# A helical minibinder against a bacterial peptidase M23 domain

The target was a bacterial peptidase M23 domain-containing protein, with the sequence: MGKNILQSPTGQGVRVDNMGDGHYGAQRNRNGHTYPHKGVDFLCKPGQSVVSPISGTITRLARPYSKGPYSGCVIENKKIKIKMFYVDVPPQAAGKAVFRGEHIGIAQDISLKYGREMKPHIHMQVERVDPELLLQEGL

The starting design was a 66-residue minibinder: MSKRERELRKEILKLQKKLIAVITSAAPRNPKGYTKEEQMAMLQKELRKLFRELREEIAREKAANQ

Co-folded model of the target and the binder:
Amino acid sequence: MGKNILQSPTGQGVRVDNMGDGHYGAQRNRNGHTYPHKGVDFLCKPGQSVVSPISGTITRLARPYSKGPYSGCVIENKKIKIKMFYVDVPPQAAGKAVFRGEHIGIAQDISLKYGREMKPHIHMQVERVDPELLLQEGL
Amino acid sequence: MSKRERELRKEILKLQKKLIAVITSAAPRNPKGYTKEEQMAMLQKELRKLFRELREEIAREKAANQ
Repeated sequence: MGKNILQSPTGQGVRVDNMGDGHYGAQRNRNGHTYPHKGVDFLCKPGQSVVSPISGTITRLARPYSKGPYSGCVIENKKIKIKMFYVDVPPQAAGKAVFRGEHIGIAQDISLKYGREMKPHIHMQVERVDPELLLQEGL
Repeated sequence: MSKRERELRKEILKLQKKLIAVITSAAPRNPKGYTKEEQMAMLQKELRKLFRELREEIAREKAANQ
């Protein structure tokens, strides 16, 4: 049970900047349509180690866009499934088991796509749940 | 760590476990008639309150130690 309480993937807080609010549920706009943010944007330093929030398996790589350099992965166990974007995960990691807190990849710099006002961050999503509410407090 | 902080952390963990259990449940409703989505919303609302209280308690302790 404790293995499904999330470790922060970066050890840093939630992004809030002039480009937007990184908290779950914050308003987003795409092609004239508004929708709620379906995950949380955790601040990161580009090039830092990113760790798995849970013990489980990296089931696949996941890309946030159809083209370009940004990538990520899906990590899941029998109880919970996590999608992460803006982390460079080696392709050979797909199918491998990971422990909570284990290095899984290197933080990318999404500010290079959107500009200097957007702080670099990792997008993390747990289906229909605010990921901040599953974090282990006290770290 | 204060006694209040300890109790808040215990309650947070209790509700986190319940939320994970609801996420994985196959039942469309609980015995009280609440849907999965309703149960998740209620648990998340309470967790937000508890996390706010925990952060306030930690800040109070930090200020008291300065």

The binder's two helices, joined by a loop, lay against a site formed largely by the target's C-terminal residues. Here the target presented the hydrophobic Val129, Leu133 and Leu134, flanked by the charged Arg128, Asp130 and Glu137, with Asn4, Ile5 and Lys79 alongside. All structures and outcomes were computed rather than measured, each effect coming from a comparison of predicted interfaces. Each mutant was made from the running best and judged against it.

## The Glu137 edge of the site

The first mutant had lysine in place of Phe51, a helix 2 residue that rested against the target's Leu133 and Glu137. This edit was predicted to strengthen binding, and the mutant became the running best. Lys51 kept those contacts, formed a salt bridge with Glu137 and hydrogen-bonded to the backbone of the target's Glu132 and Leu135. Lysine probably suited the spot because its aliphatic stem could cover the leucine while its amine reached oxygens that a phenyl ring could not satisfy. Elsewhere, the binder's Leu19 gained contact with the target's Val129, and its Arg9 lost a hydrogen bond to the Glu137 backbone.

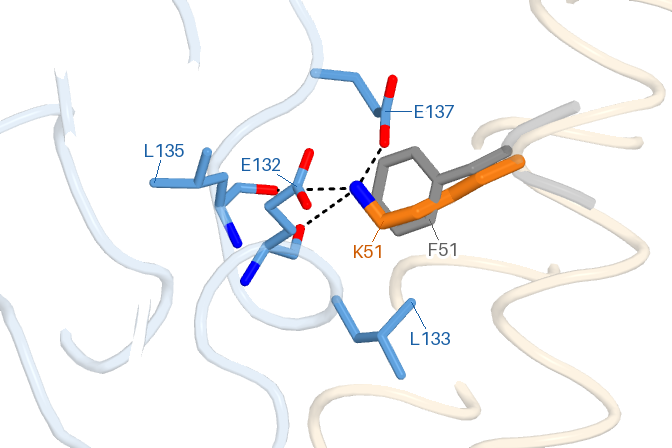
Lysine (orange, the new side chain) in place of Phe51 (gray, the old one), with the target's Glu132, Leu133, Leu135 and Glu137 in blue. The close-ups each come from a single predicted structure, whose polar contacts are dashed; some don't hold up in repeat predictions, and the text doesn't count them.

Next came glutamine in place of Glu53, which lay on helix 2 without lasting contact with the target. Predicted binding was essentially unchanged, and the edit was not kept. Gln53 also stayed clear of the target, which may explain why the lost charge mattered little.

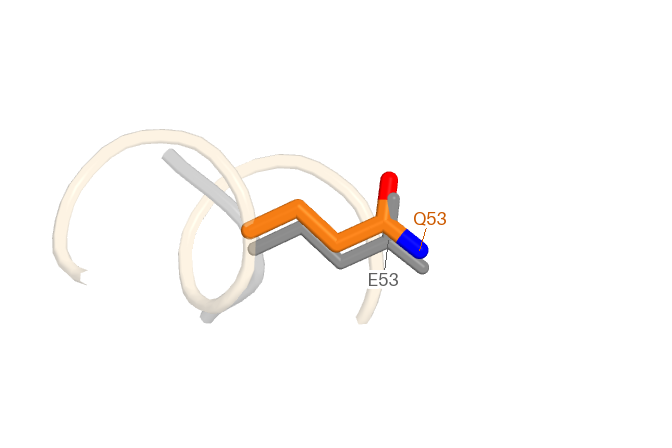
Glutamine in place of Glu53, with no target residue near enough to be drawn.

Another mutant combined glutamate in place of Arg9 with leucine in place of Arg55. Arg9, on helix 1, now hydrogen-bonded to the backbone of the target's Gly138, while Arg55, on helix 2, had no stable partner on the target. The pair was predicted to diminish binding sharply and was discarded. No reliable complex emerged. Glu9 might have been repelled by the target's Glu137, but the effects of the two edits could not be separated.

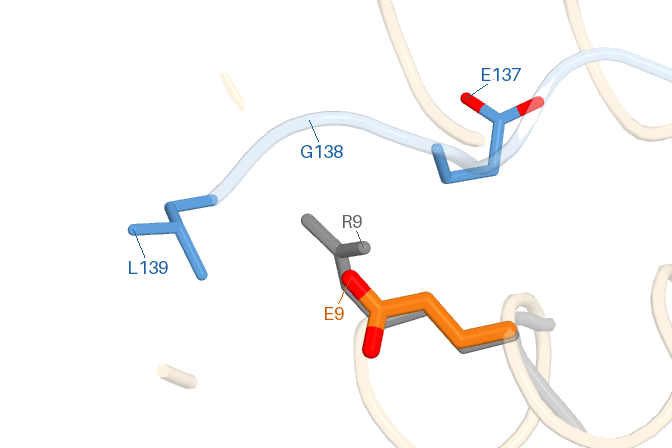
Glutamate in place of Arg9, overlaid on the earlier pose, near the target's Glu137, Gly138 and Leu139.

## Helix 1 and the surface around Lys79, Val129 and Leu134

Alanine in place of Thr24, a helix 1 residue touching the target's Lys79, was paired with lysine in place of Arg55, which had no regular target contact. Binding was predicted to weaken greatly, so the running best stood. The binder could not be placed with confidence, and the earlier contacts offered little explanation for so large an effect from such mild edits.

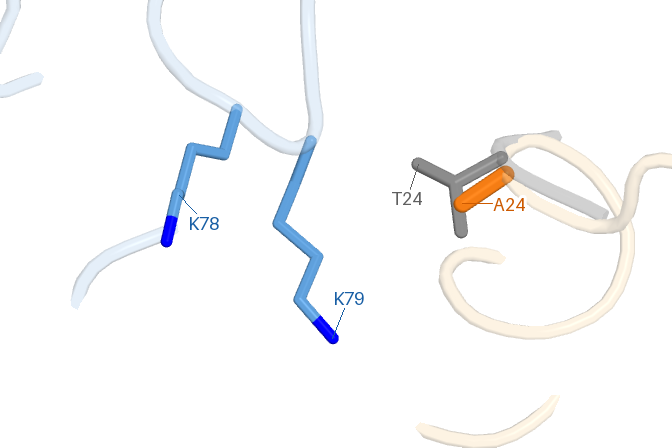
Alanine in place of Thr24, overlaid on the earlier pose, beside the target's Lys78 and Lys79.

The following mutant carried tryptophan in place of Gln16. This helix 1 glutamine lay against the target's Ile5 and Leu134 and hydrogen-bonded to the backbone of Leu133 and Leu135. The edit was predicted to diminish binding severely and was rejected. The model found no dependable binding mode, plausibly because the bulky indole could neither fit the space nor reproduce the amide's hydrogen bonds.

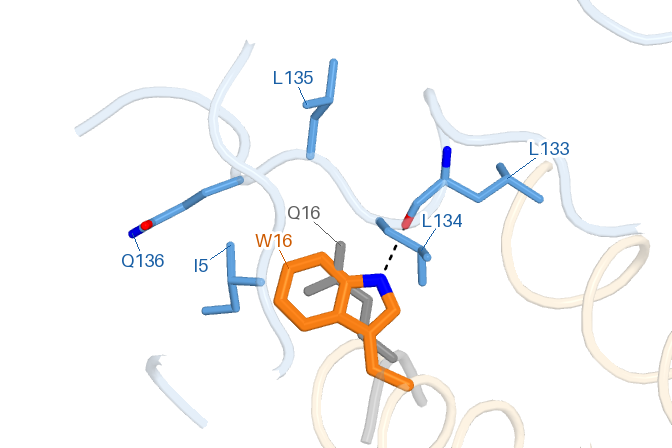
Tryptophan in place of Gln16, with the target's Ile5, Leu133, Leu134, Leu135 and Gln136.

Alanine in place of Thr24, next to the target's Lys79, was then combined with leucine in place of Met40, a helix 2 residue that lay on the target's Arg128. Together they were predicted to boost binding, and both joined Lys51 in the running best. Ala24 still touched Lys79, whereas Leu40 settled against the target's Val129, a natural partner for a branched hydrophobic side chain. Neither edit could be credited alone. Since Ala24 was tolerated here, the earlier loss probably involved Lys55, alone or in combination, and hinted that the binder's Arg55 mattered despite its lack of contacts.

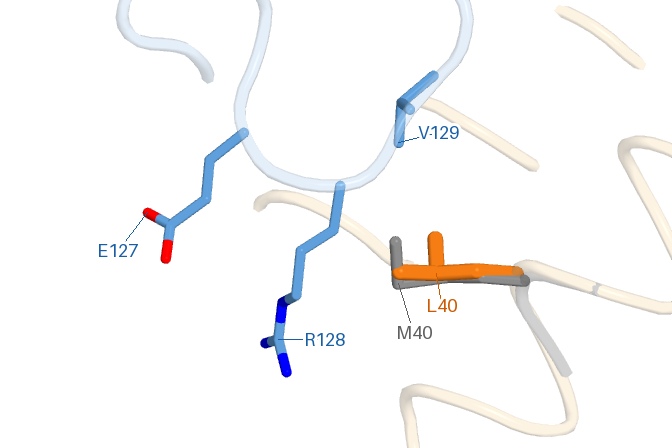
Leucine in place of Met40, with the target's Glu127, Arg128 and Val129.

## Helix 2 and the connecting loop

Proline in place of Leu54 altered a helix 2 residue that leaned on the target's Glu137. This was predicted to weaken binding markedly, and leucine was retained. No credible pose was obtained. Proline lacks the backbone NH needed for helical hydrogen bonding, so it likely distorted the helix as well as removing the leucine contact.

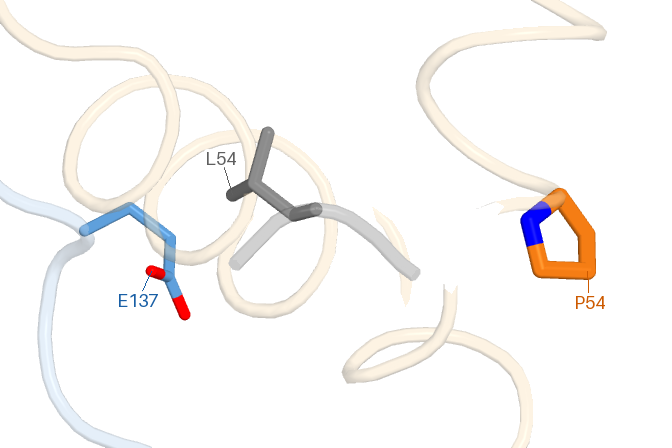
Proline in place of Leu54, overlaid on the earlier pose, next to the target's Glu137.

Arginine in place of Leu40 changed the side chain now resting on the target's Val129. Predicted binding diminished steeply, and the edit was dropped. The complex became too uncertain to assign contacts. Methionine and leucine had both been accommodated, suggesting that this position disfavored a positive charge beside the valine and the target's own Arg128.

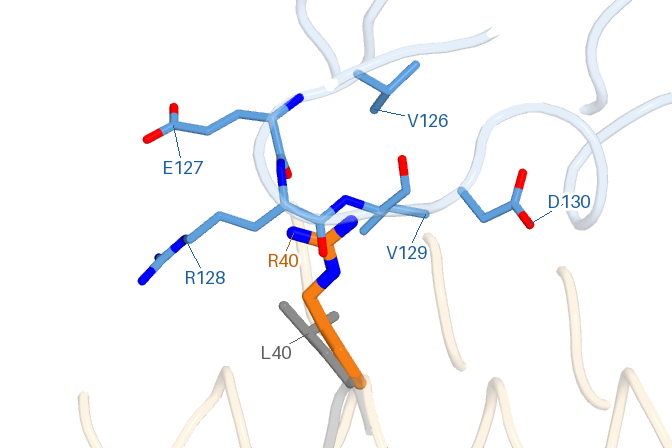
Arginine in place of Leu40, overlaid on the earlier pose, with the target's Val126 through Asp130.

In the binder's loop, leucine in place of Ala26 enlarged a residue that made no consistent target contact. The prediction showed no appreciable change in binding, and alanine stayed. Leu26 did not engage the target either, so its extra hydrophobic surface apparently went unused.

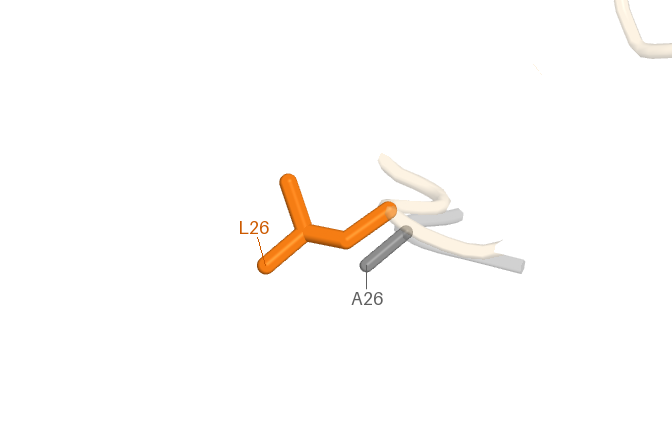
Leucine in place of Ala26, with no target residue within drawing range.

Serine in place of Ala24 was tested with arginine in place of Gln44. Ala24 touched the target's Lys79, while Gln44, on helix 2, lay over the target's Val129 and Leu133 and hydrogen-bonded to the Asp130 backbone. A large weakening of binding was predicted, and neither edit was adopted. The binder's placement was unresolved. Because position 24 had accepted both threonine and alanine, Arg44 seemed the likelier cause, perhaps being too long for the glutamine's niche, although it was not tested alone.

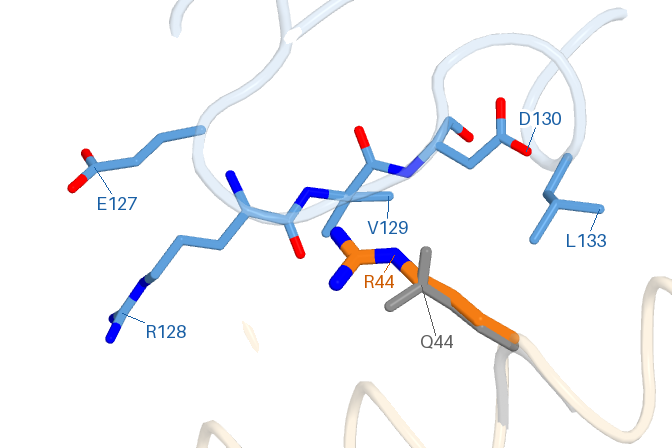
Arginine in place of Gln44, overlaid on the earlier pose, with the target's Glu127, Arg128, Val129, Asp130 and Leu133.

Asparagine in place of Ala27, in the loop, was accompanied by glutamine in place of Glu53. Neither original residue held a contact with the target. Binding was predicted to remain about the same, leaving the running best as it was. Both new amides likewise stayed off the interface, in keeping with the earlier result for Gln53.

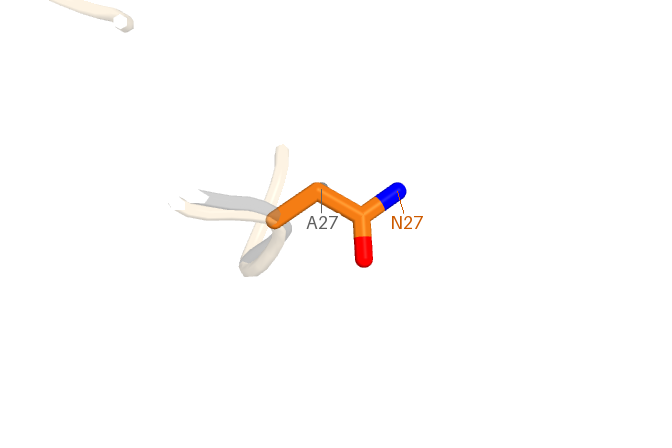
Asparagine in place of Ala27, with no target residue close enough to appear.

Aspartate in place of Asn30 put a negative charge at another loop position lacking a target partner. It was predicted neither to boost nor to diminish binding appreciably, and was not carried forward. Asp30 formed no lasting contact and was presumably too distant for its charge to matter.

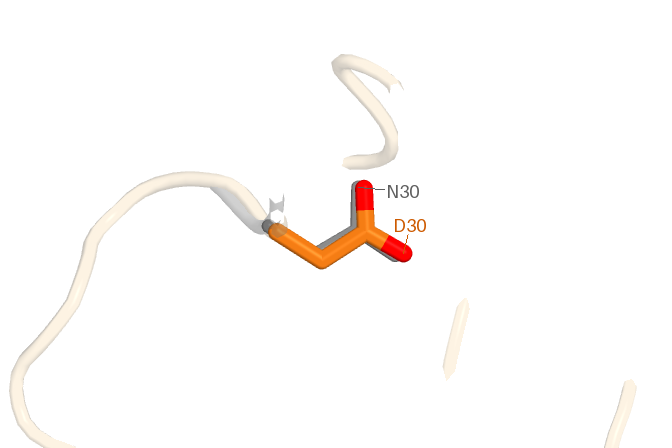
Aspartate in place of Asn30, with no target residue nearby to show.

## Both helices along the target's C-terminal stretch

Aspartate in place of Arg48 reversed the charge of a helix 2 residue that formed a salt bridge with the target's Asp130 and lay against Leu133. The edit was predicted to weaken binding drastically, so arginine remained. No trustworthy complex was modelled. The short carboxylate would probably have repelled Asp130 while leaving Leu133 less covered.

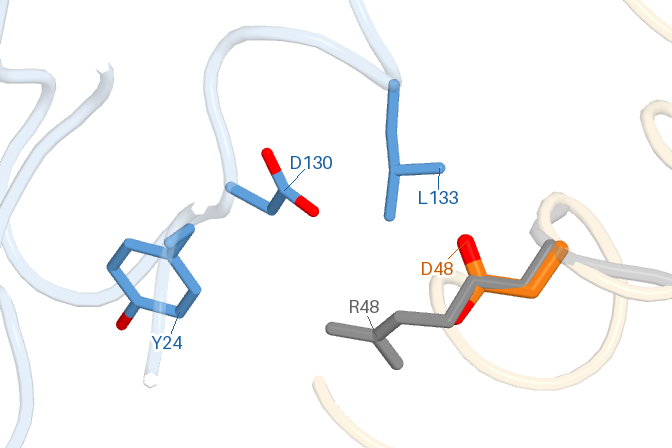
Aspartate in place of Arg48, overlaid on the earlier pose, with the target's Tyr24, Asp130 and Leu133.

On helix 1, histidine in place of Ile12 came with serine in place of Ile20. Ile12 only grazed the target's Glu137, whereas Ile20 nestled among the target's Asn4, Lys79 and Leu134. This mutant was predicted to diminish binding greatly and was set aside. Its pose was indeterminate. Losing the hydrophobic bulk of Ile20 was the more obvious explanation, but His12 may have contributed.

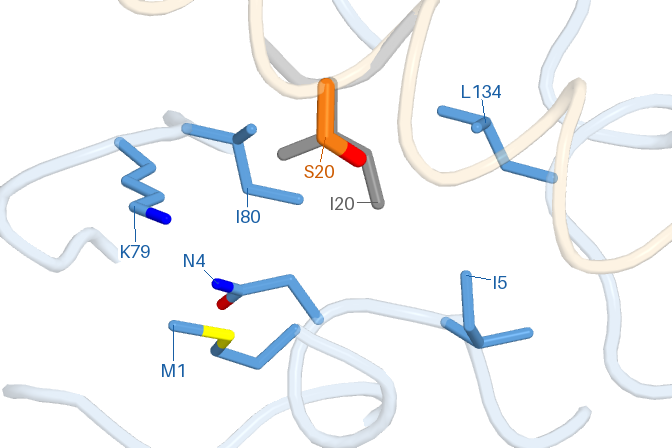
Serine in place of Ile20, overlaid on the earlier pose, with the target's Met1, Asn4, Ile5, Lys79, Ile80 and Leu134.

Tyrosine in place of Leu19 and proline in place of Leu47 altered both helices at once. Leu19 contacted the target's Val129 and Leu134, and Leu47 contacted its Leu133. Binding was predicted to be much weaker, and both leucines were kept. No convincing arrangement was found. Tyrosine could have crowded the hydrophobic patch and proline could have kinked helix 2, and either might have sufficed.

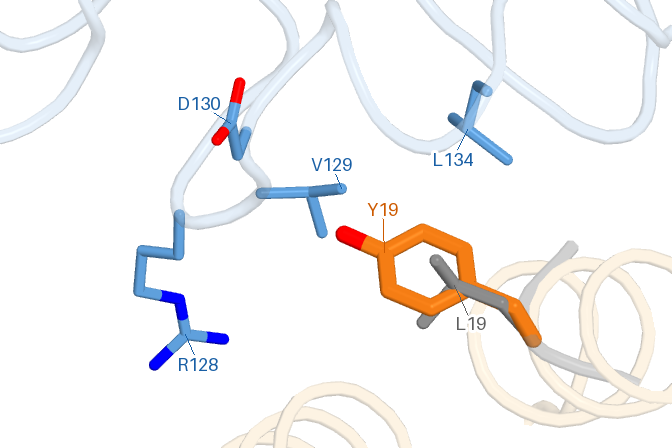
Tyrosine in place of Leu19, overlaid on the earlier pose, with the target's Arg128, Val129, Asp130 and Leu134.

Glutamine in place of Arg9 changed the helix 1 residue that hydrogen-bonded to the backbone of the target's Gly138. Predicted binding held roughly level, and the edit was not taken up. Gln9 merely brushed the target's Glu137, against which the binder's Ile12 now rested. The hydrogen bond therefore seemed dispensable, so the earlier loss with Glu9 and Leu55 more likely reflected the added negative charge, the removal of Arg55, or both.

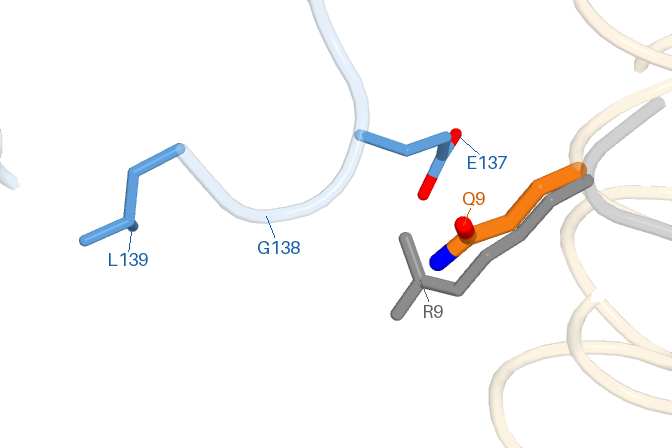
Glutamine in place of Arg9, with the target's Glu137, Gly138 and Leu139.

## The resulting interface

The best design overall carried alanine in place of Thr24, leucine in place of Met40 and lysine in place of Phe51: MSKRERELRKEILKLQKKLIAVIASAAPRNPKGYTKEEQLAMLQKELRKLKRELREEIAREKAANQ

It was predicted to bind far more strongly than the starting design, with a confidently modelled interface. The binder's Lys17 and Ile23 also reached the target's Met1 and Ile80, respectively. The binder's Glu37 kept a salt bridge with the target's Arg128, although its Lys36 placed a like charge close to that arginine.

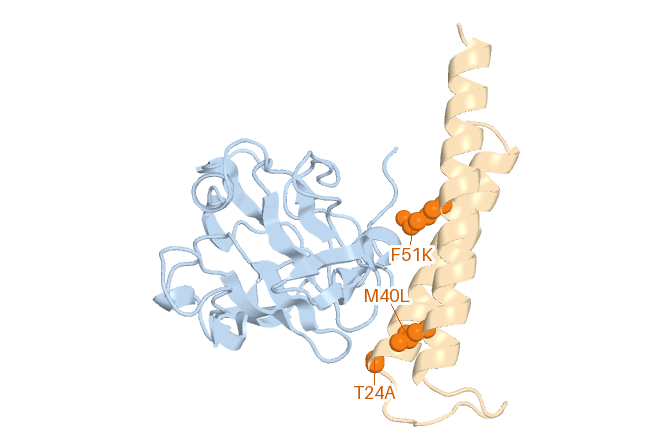
The whole final complex, with the target in pale blue, the binder in pale orange and the side chains that differ from the start as orange spheres.

The predictions favored a binder that covered the target's Val129, Leu133 and Leu134 with aliphatic side chains at positions 19, 20, 23, 40 and 47, and that used Gln16 and Gln44 to hydrogen-bond to the neighboring target backbone. Support was direct for positions 16 and 40, but came from paired edits or contacts alone for the others. Around this core, they favored long, positive side chains facing the target's acids, with Arg48 at Asp130 and Lys51 at Glu137. A small residue served at position 24, while binder positions 26, 27, 30 and 53 tolerated the edits tried, as did position 9 with glutamine. The predictions argued against a bulky aromatic at 16, positive charge at 40, negative charge at 48 and proline within helix 2, and, less certainly, against replacing Arg55.